# Substitutions in a minibinder against a bacterial multi-ubiquitin domain-containing protein

The target is a bacterial multi-ubiquitin domain-containing protein, possibly a single domain of it.

Target sequence: MNDHKITILINQTPYHFEQDTLSPQNFRDAVHAPGEYEVWQILKSPDPEGQLPKDDLQVTSEVLIKSGQHYRVVPPGTFGGTDGV

Starting binder sequence: SPAEESFAKHLEALVEILRDVVADPDLEDFNIKLSVEILEDIAKKHGVELTPSQKAIMALAKEILEKEKKLGSKLSFKEYKKYLEKIEKELQ

The two are predicted to dock like this:
Amino acid sequence: MNDHKITILINQTPYHFEQDTLSPQNFRDAVHAPGEYEVWQILKSPDPEGQLPKDDLQVTSEVLIKSGQHYRVVPPGTFGGTDGV
Amino acid sequence: SPAEESFAKHLEALVEILRDVVADPDLEDFNIKLSVEILEDIAKKHGVELTPSQKAIMALAKEILEKEKKLGSKLSFKEYKKYLEKIEKELQ
Repeated sequence: MNDHKITILINQTPYHFEQDTLSPQNFRDAVHAPGEYEVWQILKSPDPEGQLPKDDLQVTSEVLIKSGQHYRVVPPGTFGGTDGV
Repeated sequence: SPAEESFAKHLEALVEILRDVVADPDLEDFNIKLSVEILEDIAKKHGVELTPSQKAIMALAKEILEKEKKLGSKLSFKEYKKYLEKIEKELQ
């Protein structure tokens, strides 16, 4: 029988998951990122001006994923503009 | 080509997302606009020659984006279903 697959984008690349809950480490593993990388969900209310996402939420624990969600996995300090190490 | 494969995979993902949006009217944080922007980037930057089916689906996806922009919000469930039905016919 067909598996339920949830389609999300991580770093602008589509990924399919049979599970509906992902931990931050699951996101990092999917893109082969080191453990210090931060995981962020791009949250976007409908915005007619097409502005860049500004209300991203950092993923620090397991989250319920749903099709059409966008995530980024980035080095620490990316949103602060300064590398702390 | 790698660009053609990337376009096809992203287009497939968009269709899968629309199927889920239509199947679950409680979904709220999906982002079709970002998905369409990625597709446009791939096609424009790499000069991907789209098949007739891909062109038709892209036109429909851009209509969704334009209507969302005009409304300032996501479309109704009924409108997404209408677009999905047209997209599914292009995949046949």

All structures and changes in binding described here are computed predictions, not measurements.

## 1. His10 to Asn and Glu40 to Phe

What does changing the binder's His10 to Asn and Glu40 to Phe do to predicted affinity?

It raises it greatly, and both substitutions are carried forward. In helix 1, Asn10 still rests against target Pro14 but lacks the histidine's hydrogen bond to the backbone of target Gln12. Position 40, in helix 2, has no lasting target contact either way, and binder Asp29 loses its hydrogen bonds to target Gln41 and Gln69. These contacts do not explain the gain, and neither substitution can be credited alone.

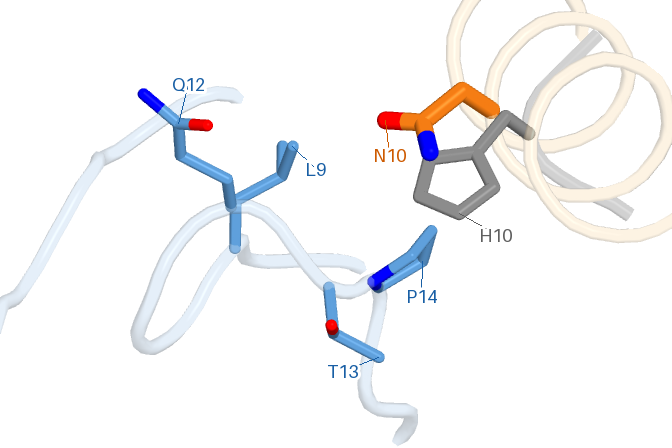
His10 to Asn, with the old side chain gray, the new one orange, and target Leu9, Gln12, Thr13 and Pro14 blue. In every panel, a dashed line is a polar contact in that particular model; the description keeps to bonds found in a majority of the models.

## 2. Glu16 to Asp and Ile38 to Thr

Do Glu16 to Asp and Ile38 to Thr make the binder stick better in the model?

No, predicted binding is much worse. Glu16, in helix 1, hydrogen-bonds to target Thr7 and His16, while the shorter aspartate reaches only His16. In helix 2, Thr38 keeps the isoleucine's contact with target Gln12. Binder Asn31 also loses its backbone hydrogen bond to target His70. Reduced reach at position 16 is a plausible contributor.

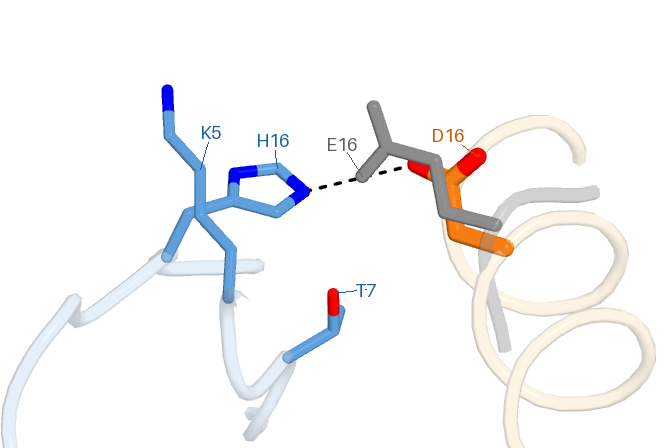
Glu16 to Asp beside target Lys5, Thr7 and His16.

## 3. Ile17 to Leu and Asp20 to Glu

Would you agree that the mutant with Ile17 to Leu and Asp20 to Glu is predicted to beat the best design so far?

You should disagree: it is expected to bind far worse. In helix 1, Ile17 lies against target Thr7 and Gly68, and Asp20 hydrogen-bonds to target Ser67. The mutant cannot be placed reliably on the target. Both substitutions preserve chemical character, which suggests that shape or length matters here.

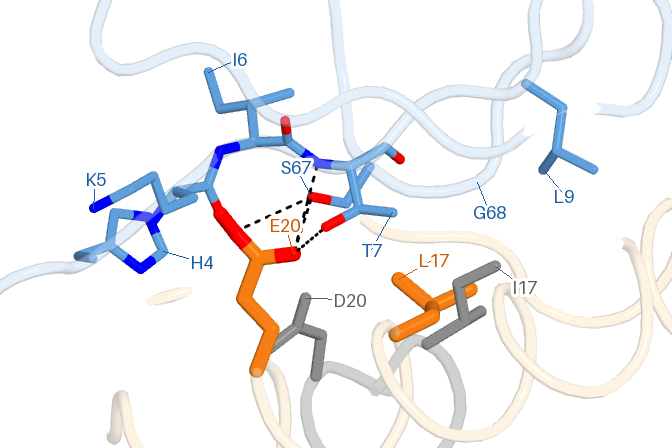
Ile17 to Leu and Asp20 to Glu near target Thr7, Ser67 and Gly68.

## 4. Asn10 to Ser and Phe30 to Lys

If we change Asn10 to Ser and Phe30 to Lys, do we lose predicted affinity?

Yes, it falls steeply. Binder Asn10 contacts target Pro14, and Phe30, in the loop between helices 1 and 2, covers target Gly68. No dependable arrangement emerges for the mutant. Glycine leaves backbone exposed for a flat ring to lie on, and a flexible, charged lysine may be a poor substitute.

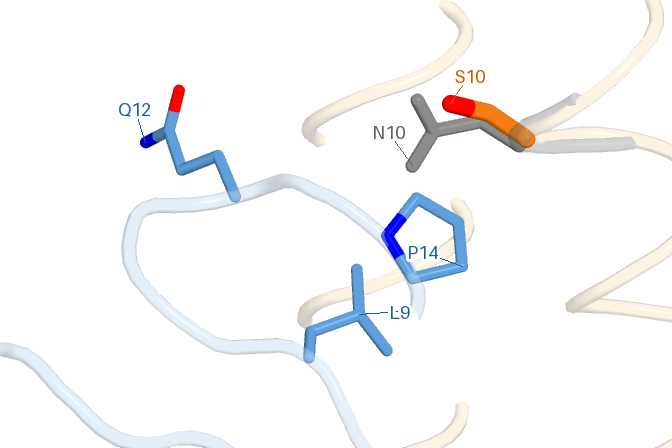
Asn10 to Ser, laid onto the earlier design's pose, with target Leu9, Gln12 and Pro14.

## 5. Asp29 to Asn and Leu34 to Gln

How do Asp29 to Asn and Leu34 to Gln affect computed affinity?

They reduce it. Binder loop residue 29 shifts its contact from target Gln69 to Leu43. In helix 2, Gln34 keeps the leucine's packing against target His70 and adds a hydrogen bond to it, while binder Glu37 meets target Pro46. The added bond may not repay the cost of taking a polar group out of water.

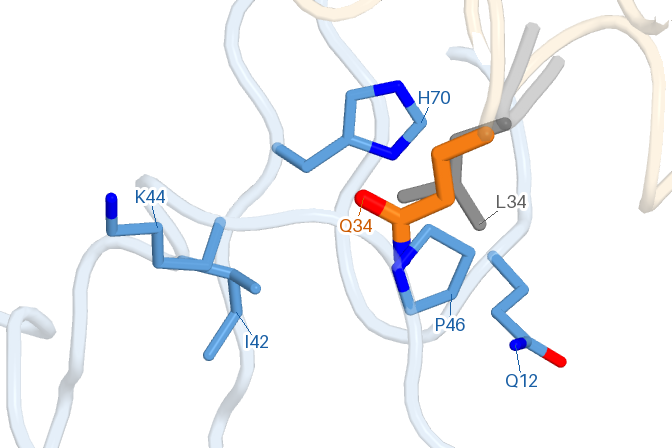
Leu34 to Gln among target Gln12, Ile42, Lys44, Pro46 and His70.

## 6. Glu16 to Lys and Ile17 to Met

Is the binder expected to hold on better with Glu16 to Lys and Ile17 to Met?

No, predicted binding is far weaker. Lys16 trades the hydrogen bonds to target Thr7 and His16 for one to the backbone of target Lys5. Met17 retains contact with target Thr7 and Gly68 and extends to Ile8 and Leu9. Lysine's side chain cannot accept hydrogen bonds as glutamate's does, a loss that may outweigh the wider packing.

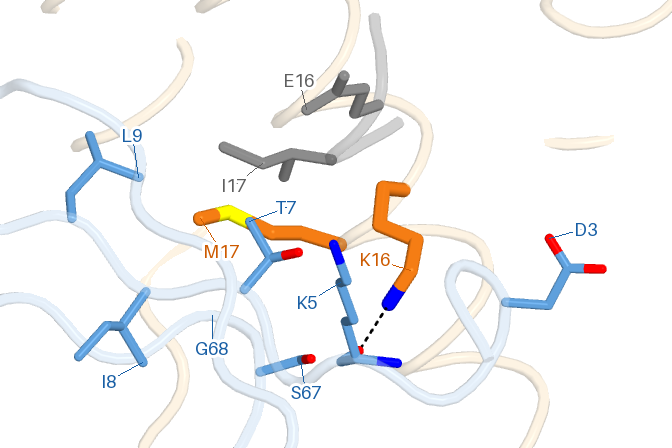
Glu16 to Lys and Ile17 to Met near target Lys5, Thr7, Ile8, Leu9 and Gly68.

## 7. Leu34 to Phe and Ile38 to Tyr

Is it fair to claim that Leu34 to Phe and Ile38 to Tyr improve modelled binding?

No, it becomes much worse. Leu34 and Ile38, a turn apart on helix 2, sit against target His70 and Gln12 respectively. The mutant's placement is too uncertain to assign contacts. Two aromatic rings may be more than this face of the helix can accommodate.

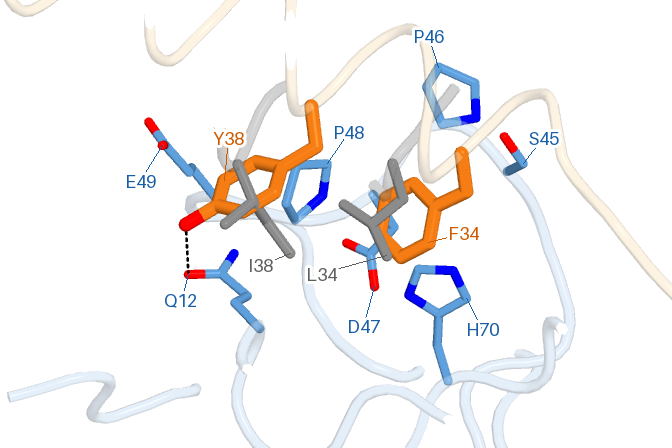
Leu34 to Phe and Ile38 to Tyr with target Gln12, Ser45, Pro46 and His70.

## 8. Ile17 to Ser and Phe30 to Met

Do Ile17 to Ser and Phe30 to Met cost the binder any predicted affinity?

Yes, a great deal. Both original side chains press on target Gly68, and Ile17 also meets target Thr7. The mutant has no trustworthy bound structure. A small polar serine and a ringless methionine probably cover this patch less well.

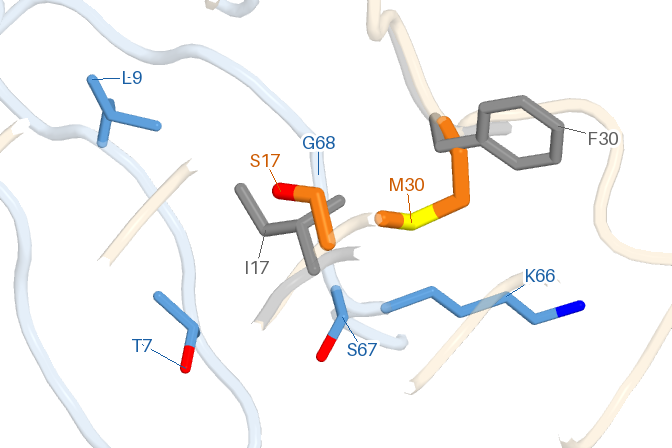
Ile17 to Ser and Phe30 to Met, overlaid on the earlier design's pose, near target Thr7, Ser67 and Gly68.

## 9. Asn31 to Val and Leu34 to Thr

What happens to predicted affinity with Asn31 to Val and Leu34 to Thr?

It drops sharply. In the loop, Val31 preserves the backbone-to-backbone hydrogen bond with target Gly68, but exchanges its backbone bond to target His70 for packing against His70 and Ser45. Thr34 stays against target His70 and hydrogen-bonds to Ser45, which binder Lys33 now touches too. Two side chains that branch close to the backbone may strain the start of helix 2.

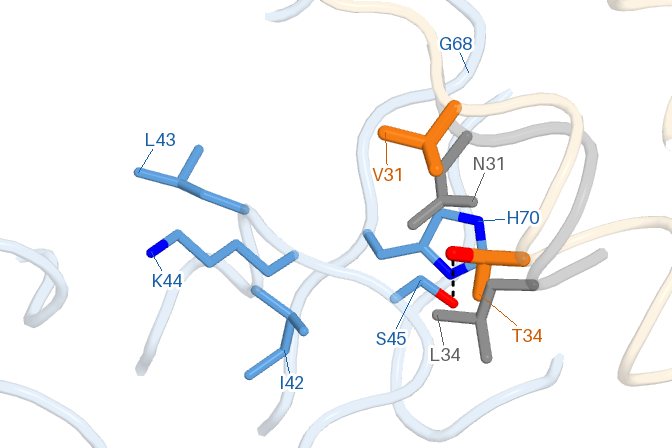
Asn31 to Val and Leu34 to Thr beside target Ser45, Gly68 and His70.

## 10. Asp20 to Tyr and Asp29 to Ala

Do Asp20 to Tyr and Asp29 to Ala tighten the modelled grip on the target?

No, they loosen it greatly. Binder Asp20 hydrogen-bonds to target Ser67, and Asp29 leans on target Gln69. The mutant's position is unresolved, so its contacts are unknown. Tyrosine may be too bulky for the small polar site, while alanine offers little to pack with.

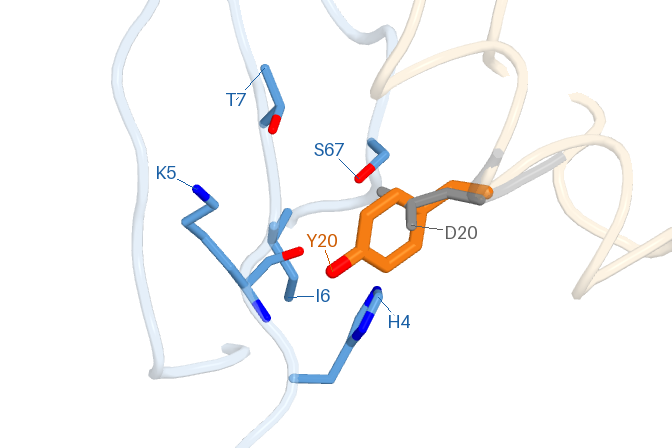
Asp20 to Tyr, superimposed on the earlier design's pose, near target Lys5, Thr7 and Ser67.

## 11. Glu4 to Asn and Leu27 to Asn

Would you agree that Glu4 to Asn and Leu27 to Asn give a better predicted binder than the best design so far?

You should agree: the mutant is expected to bind better, and both substitutions are carried forward. In the loop, Asn27 keeps the leucine's contact with target Lys66, and its amide adds a hydrogen bond to the backbone of target Ser67. Binder Asp24 gains a salt bridge with Lys66, and binder Ile17 now reaches Ser67. Position 4, in helix 1, makes no stable target contact before or after, so Asn27 is the likelier cause, though it is not tested alone.

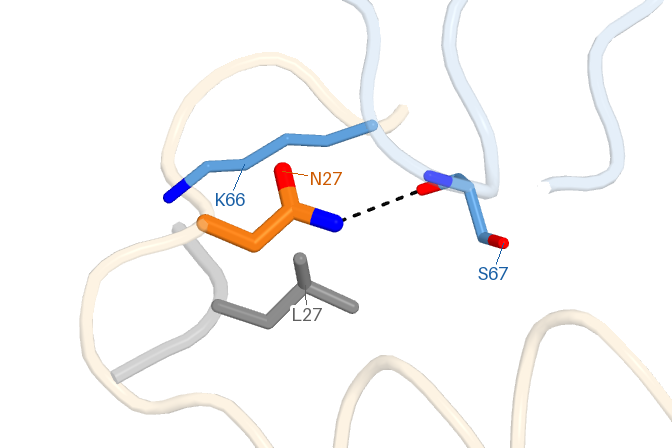
Leu27 to Asn beside target Lys66 and Ser67.

## 12. Asp41 to Asn and Glu49 to Lys

If we change Asp41 to Asn and Glu49 to Lys, does computed affinity fall?

No, it stays about the same, and the substitutions are not kept. Neither binder position 41, in helix 2, nor 49, in the following loop, engages the target steadily in either form. That probably explains why the shift toward positive charge matters so little.

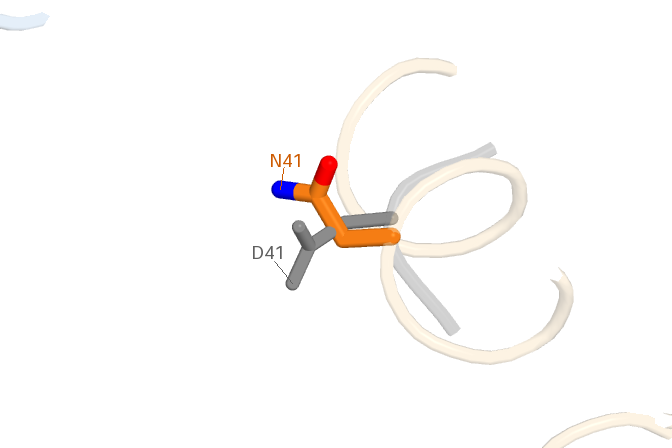
Asp41 to Asn, with no target residue near enough to draw.

## 13. Leu34 to Ile and Glu37 to Pro

What do Leu34 to Ile and Glu37 to Pro do to expected affinity?

They lower it. Ile34 keeps contact with target His70 and adds Lys44 and Ser45, while Pro37 gives up the glutamate's glancing contact with Ser45. Elsewhere, binder Asn10 leaves target Pro14, binder Phe30 leaves target Gly68, and the salt bridge to target Lys66 breaks. Proline lacks a backbone amide hydrogen and may distort helix 2, which could account for such scattered losses.

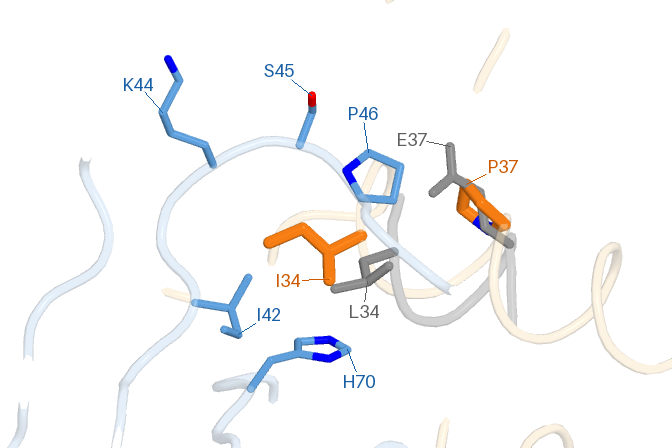
Leu34 to Ile and Glu37 to Pro with target Lys44, Ser45, Pro46 and His70.

## 14. Ala13 to Tyr and Lys33 to Met

Do Ala13 to Tyr and Lys33 to Met strengthen predicted binding?

No, they weaken it severely. In helix 1, Ala13 touches only target Pro14, whereas Tyr13 also spreads over Thr7 and His16, the partners of binder Glu16. In helix 2, Met33 replaces a hydrogen bond to target Ser45 with packing against Pro46. Crowding by the ring, the missing bond, or both could be responsible.

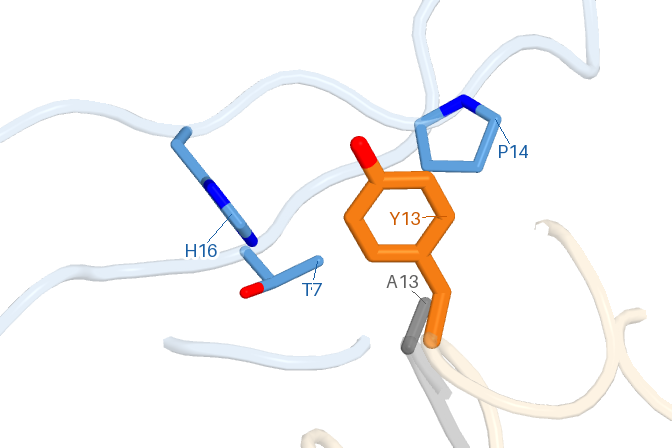
Ala13 to Tyr beside target Thr7, Pro14 and His16.

## 15. Asp20 to Gln and Leu34 to Val

Can we claim that the mutant with Asp20 to Gln and Leu34 to Val outdoes the best design so far in the model?

We cannot: it is predicted to bind far worse. Gln20 retains the aspartate's contacts with target Ser67 and adds a hydrogen bond to the backbone of target Thr7. Val34 touches target Gln12 as well as His70. However, binder Glu16 loses its bonds to target Thr7 and His16, which may be worth more than the new contacts.

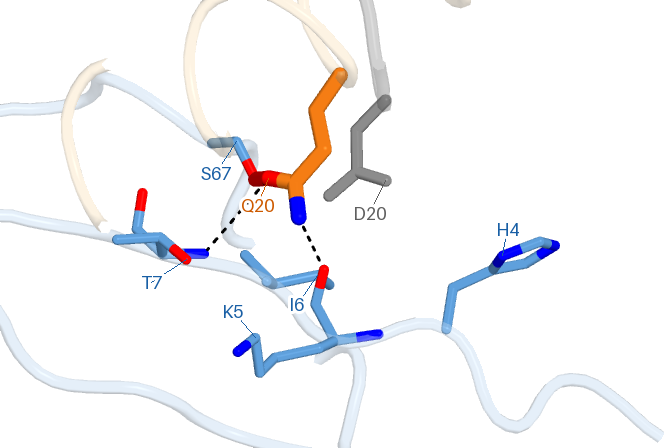
Asp20 to Gln near target Lys5, Ile6, Thr7 and Ser67.

## 16. Asp26 to Asn and Phe30 to Leu

Do we give up modelled affinity with Asp26 to Asn and Phe30 to Leu?

Yes, by a wide margin. The backbone of binder loop residue Asp26 hydrogen-bonds to target Lys66, which Asn26 only grazes. Leu30 loses the ring's contact with target Gly68 and merely brushes Ser67. Binder Asp24 also loses its salt bridge, although binder Asp29 regains a hydrogen bond to target Gln69. The binder's loop appears less well seated on the target's.

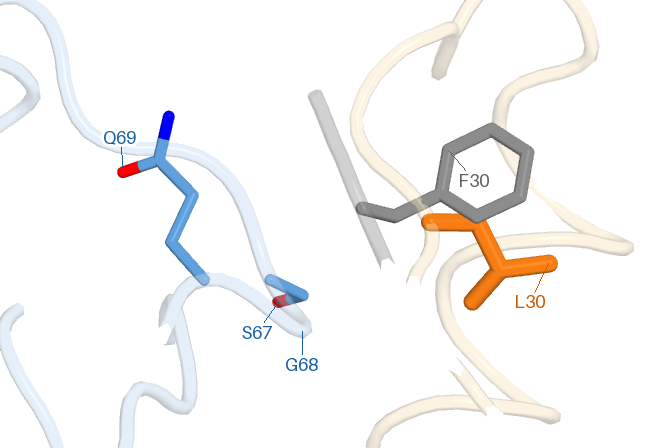
Phe30 to Leu beside target Ser67, Gly68 and Gln69.

## 17. Glu16 to Gln and Asp20 to Leu

How does predicted affinity respond to Glu16 to Gln and Asp20 to Leu?

It falls a long way. Gln16 loses the hydrogen bonds to target Thr7 and His16, scarcely reaching Thr7. Leu20 lies against target Ser67 but cannot hydrogen-bond to it, and binder Ile17 loses contact with that serine. Binder Asp29 again bonds to target Gln69. This polar patch seems to suit the original acidic pair.

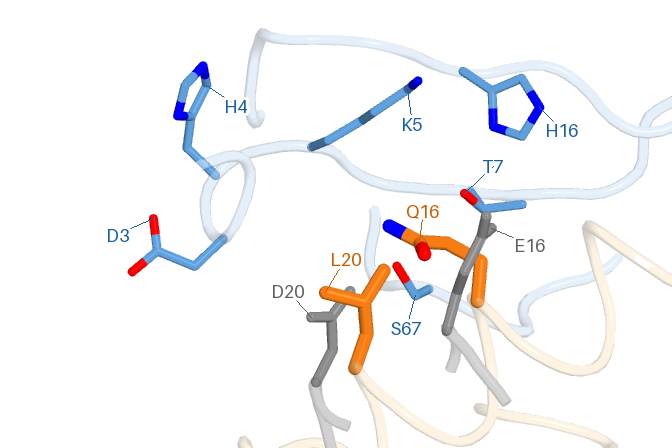
Glu16 to Gln and Asp20 to Leu near target Lys5, Thr7, His16 and Ser67.

## 18. Asn10 to Thr and Asp26 to Trp

Is the binder predicted to stick better with Asn10 to Thr and Asp26 to Trp?

No, computed binding stays roughly where it is, and neither substitution is kept. Thr10 has only faint contact with target Pro14, where asparagine packs, and Trp26 skims target Lys66 without the backbone hydrogen bond. Both contacts therefore look dispensable, which points toward Phe30 to Leu as the more damaging substitution in mutant 16.

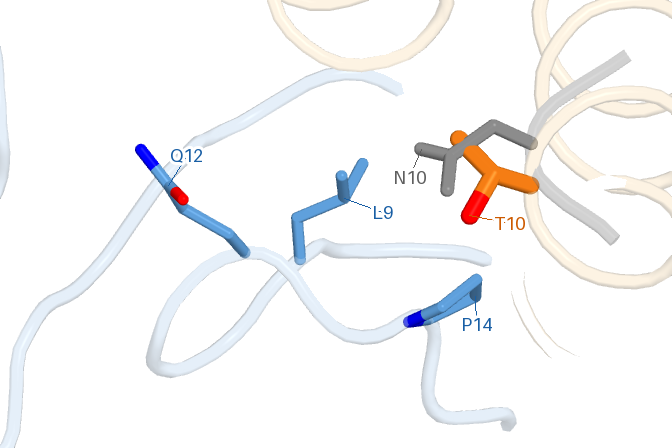
Asn10 to Thr with target Leu9, Gln12 and Pro14.

## 19. Asp29 to Phe and Phe30 to Met

Would you agree that Asp29 to Phe and Phe30 to Met improve predicted binding?

You should disagree: the mutant is expected to bind much worse. Phe29 has no lasting contact to replace the aspartate's with target Gln69, and Met30 leaves target Gly68, just grazing Ser67. A ring placed one position earlier apparently cannot stand in for Phe30.

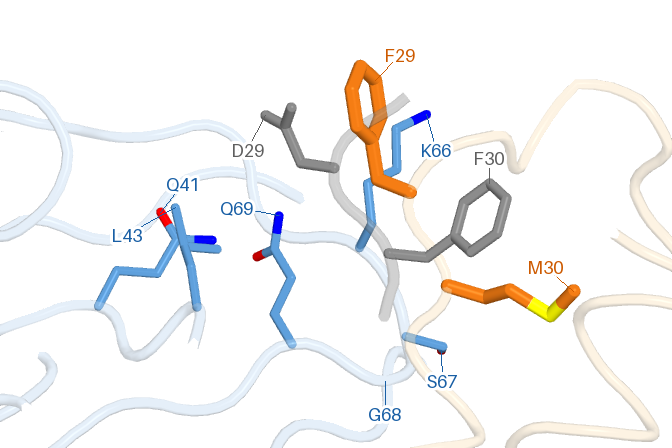
Asp29 to Phe and Phe30 to Met near target Ser67, Gly68 and Gln69.

## What this target wants from a binder

The best design overall is mutant 11, predicted to bind far better than the start. It carries Glu4 to Asn, His10 to Asn, Leu27 to Asn and Glu40 to Phe, and its interface is modelled with confidence.

Final sequence: SPANESFAKNLEALVEILRDVVADPDNEDFNIKLSVEILFDIAKKHGVELTPSQKAIMALAKEILEKEKKLGSKLSFKEYKKYLEKIEKELQ

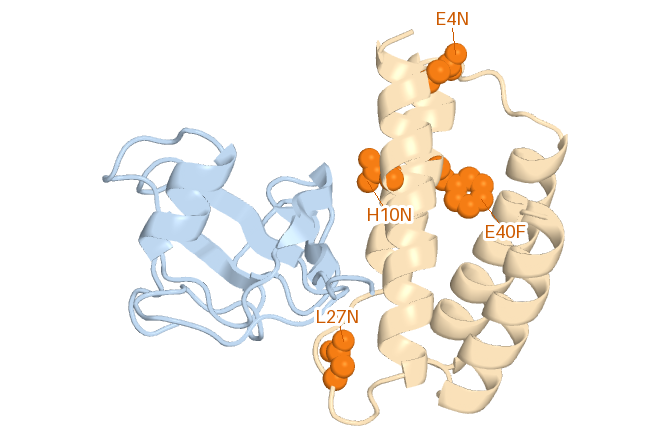
The final complex, with the target pale blue, the binder pale orange and the side chains that differ from the start as orange spheres.

Because substitutions come in pairs, preferences at single positions are inferences. On helix 1, the predictions favor acids of particular lengths: Glu16 for target Thr7 and His16, and Asp20 for target Ser67. They also favor a small Ala13 against target Pro14 and a branched, hydrophobic Ile17 across target Thr7, Ser67 and Gly68.

In the binder's loop, they favor the ring of Phe30 on target Gly68, the amide of Asn27 at the backbone of target Ser67, and acidic Asp24 opposite target Lys66. Binder Asp29 rests on target Gln69, and the backbone of Asn31 bonds to target Gly68 and His70. On helix 2, the favored arrangement has Leu34 and the hydroxyl of Ser35 at target His70, aliphatic Ile38 at target Gln12, and Lys33 bonding to target Ser45.

The predictions argue against replacing binder Glu16, Ile17, Asp20, Asp29, Phe30 or Leu34, since every mutant that does so fares worse. They also discourage proline in helix 2 and bulky rings at positions 13, 20, 34 and 38, while positions 10, 26, 41 and 49 tolerate some change. Added contacts often accompany weaker predicted binding, so the predictions favor additions that leave the central hydrogen bonds and close packing in place.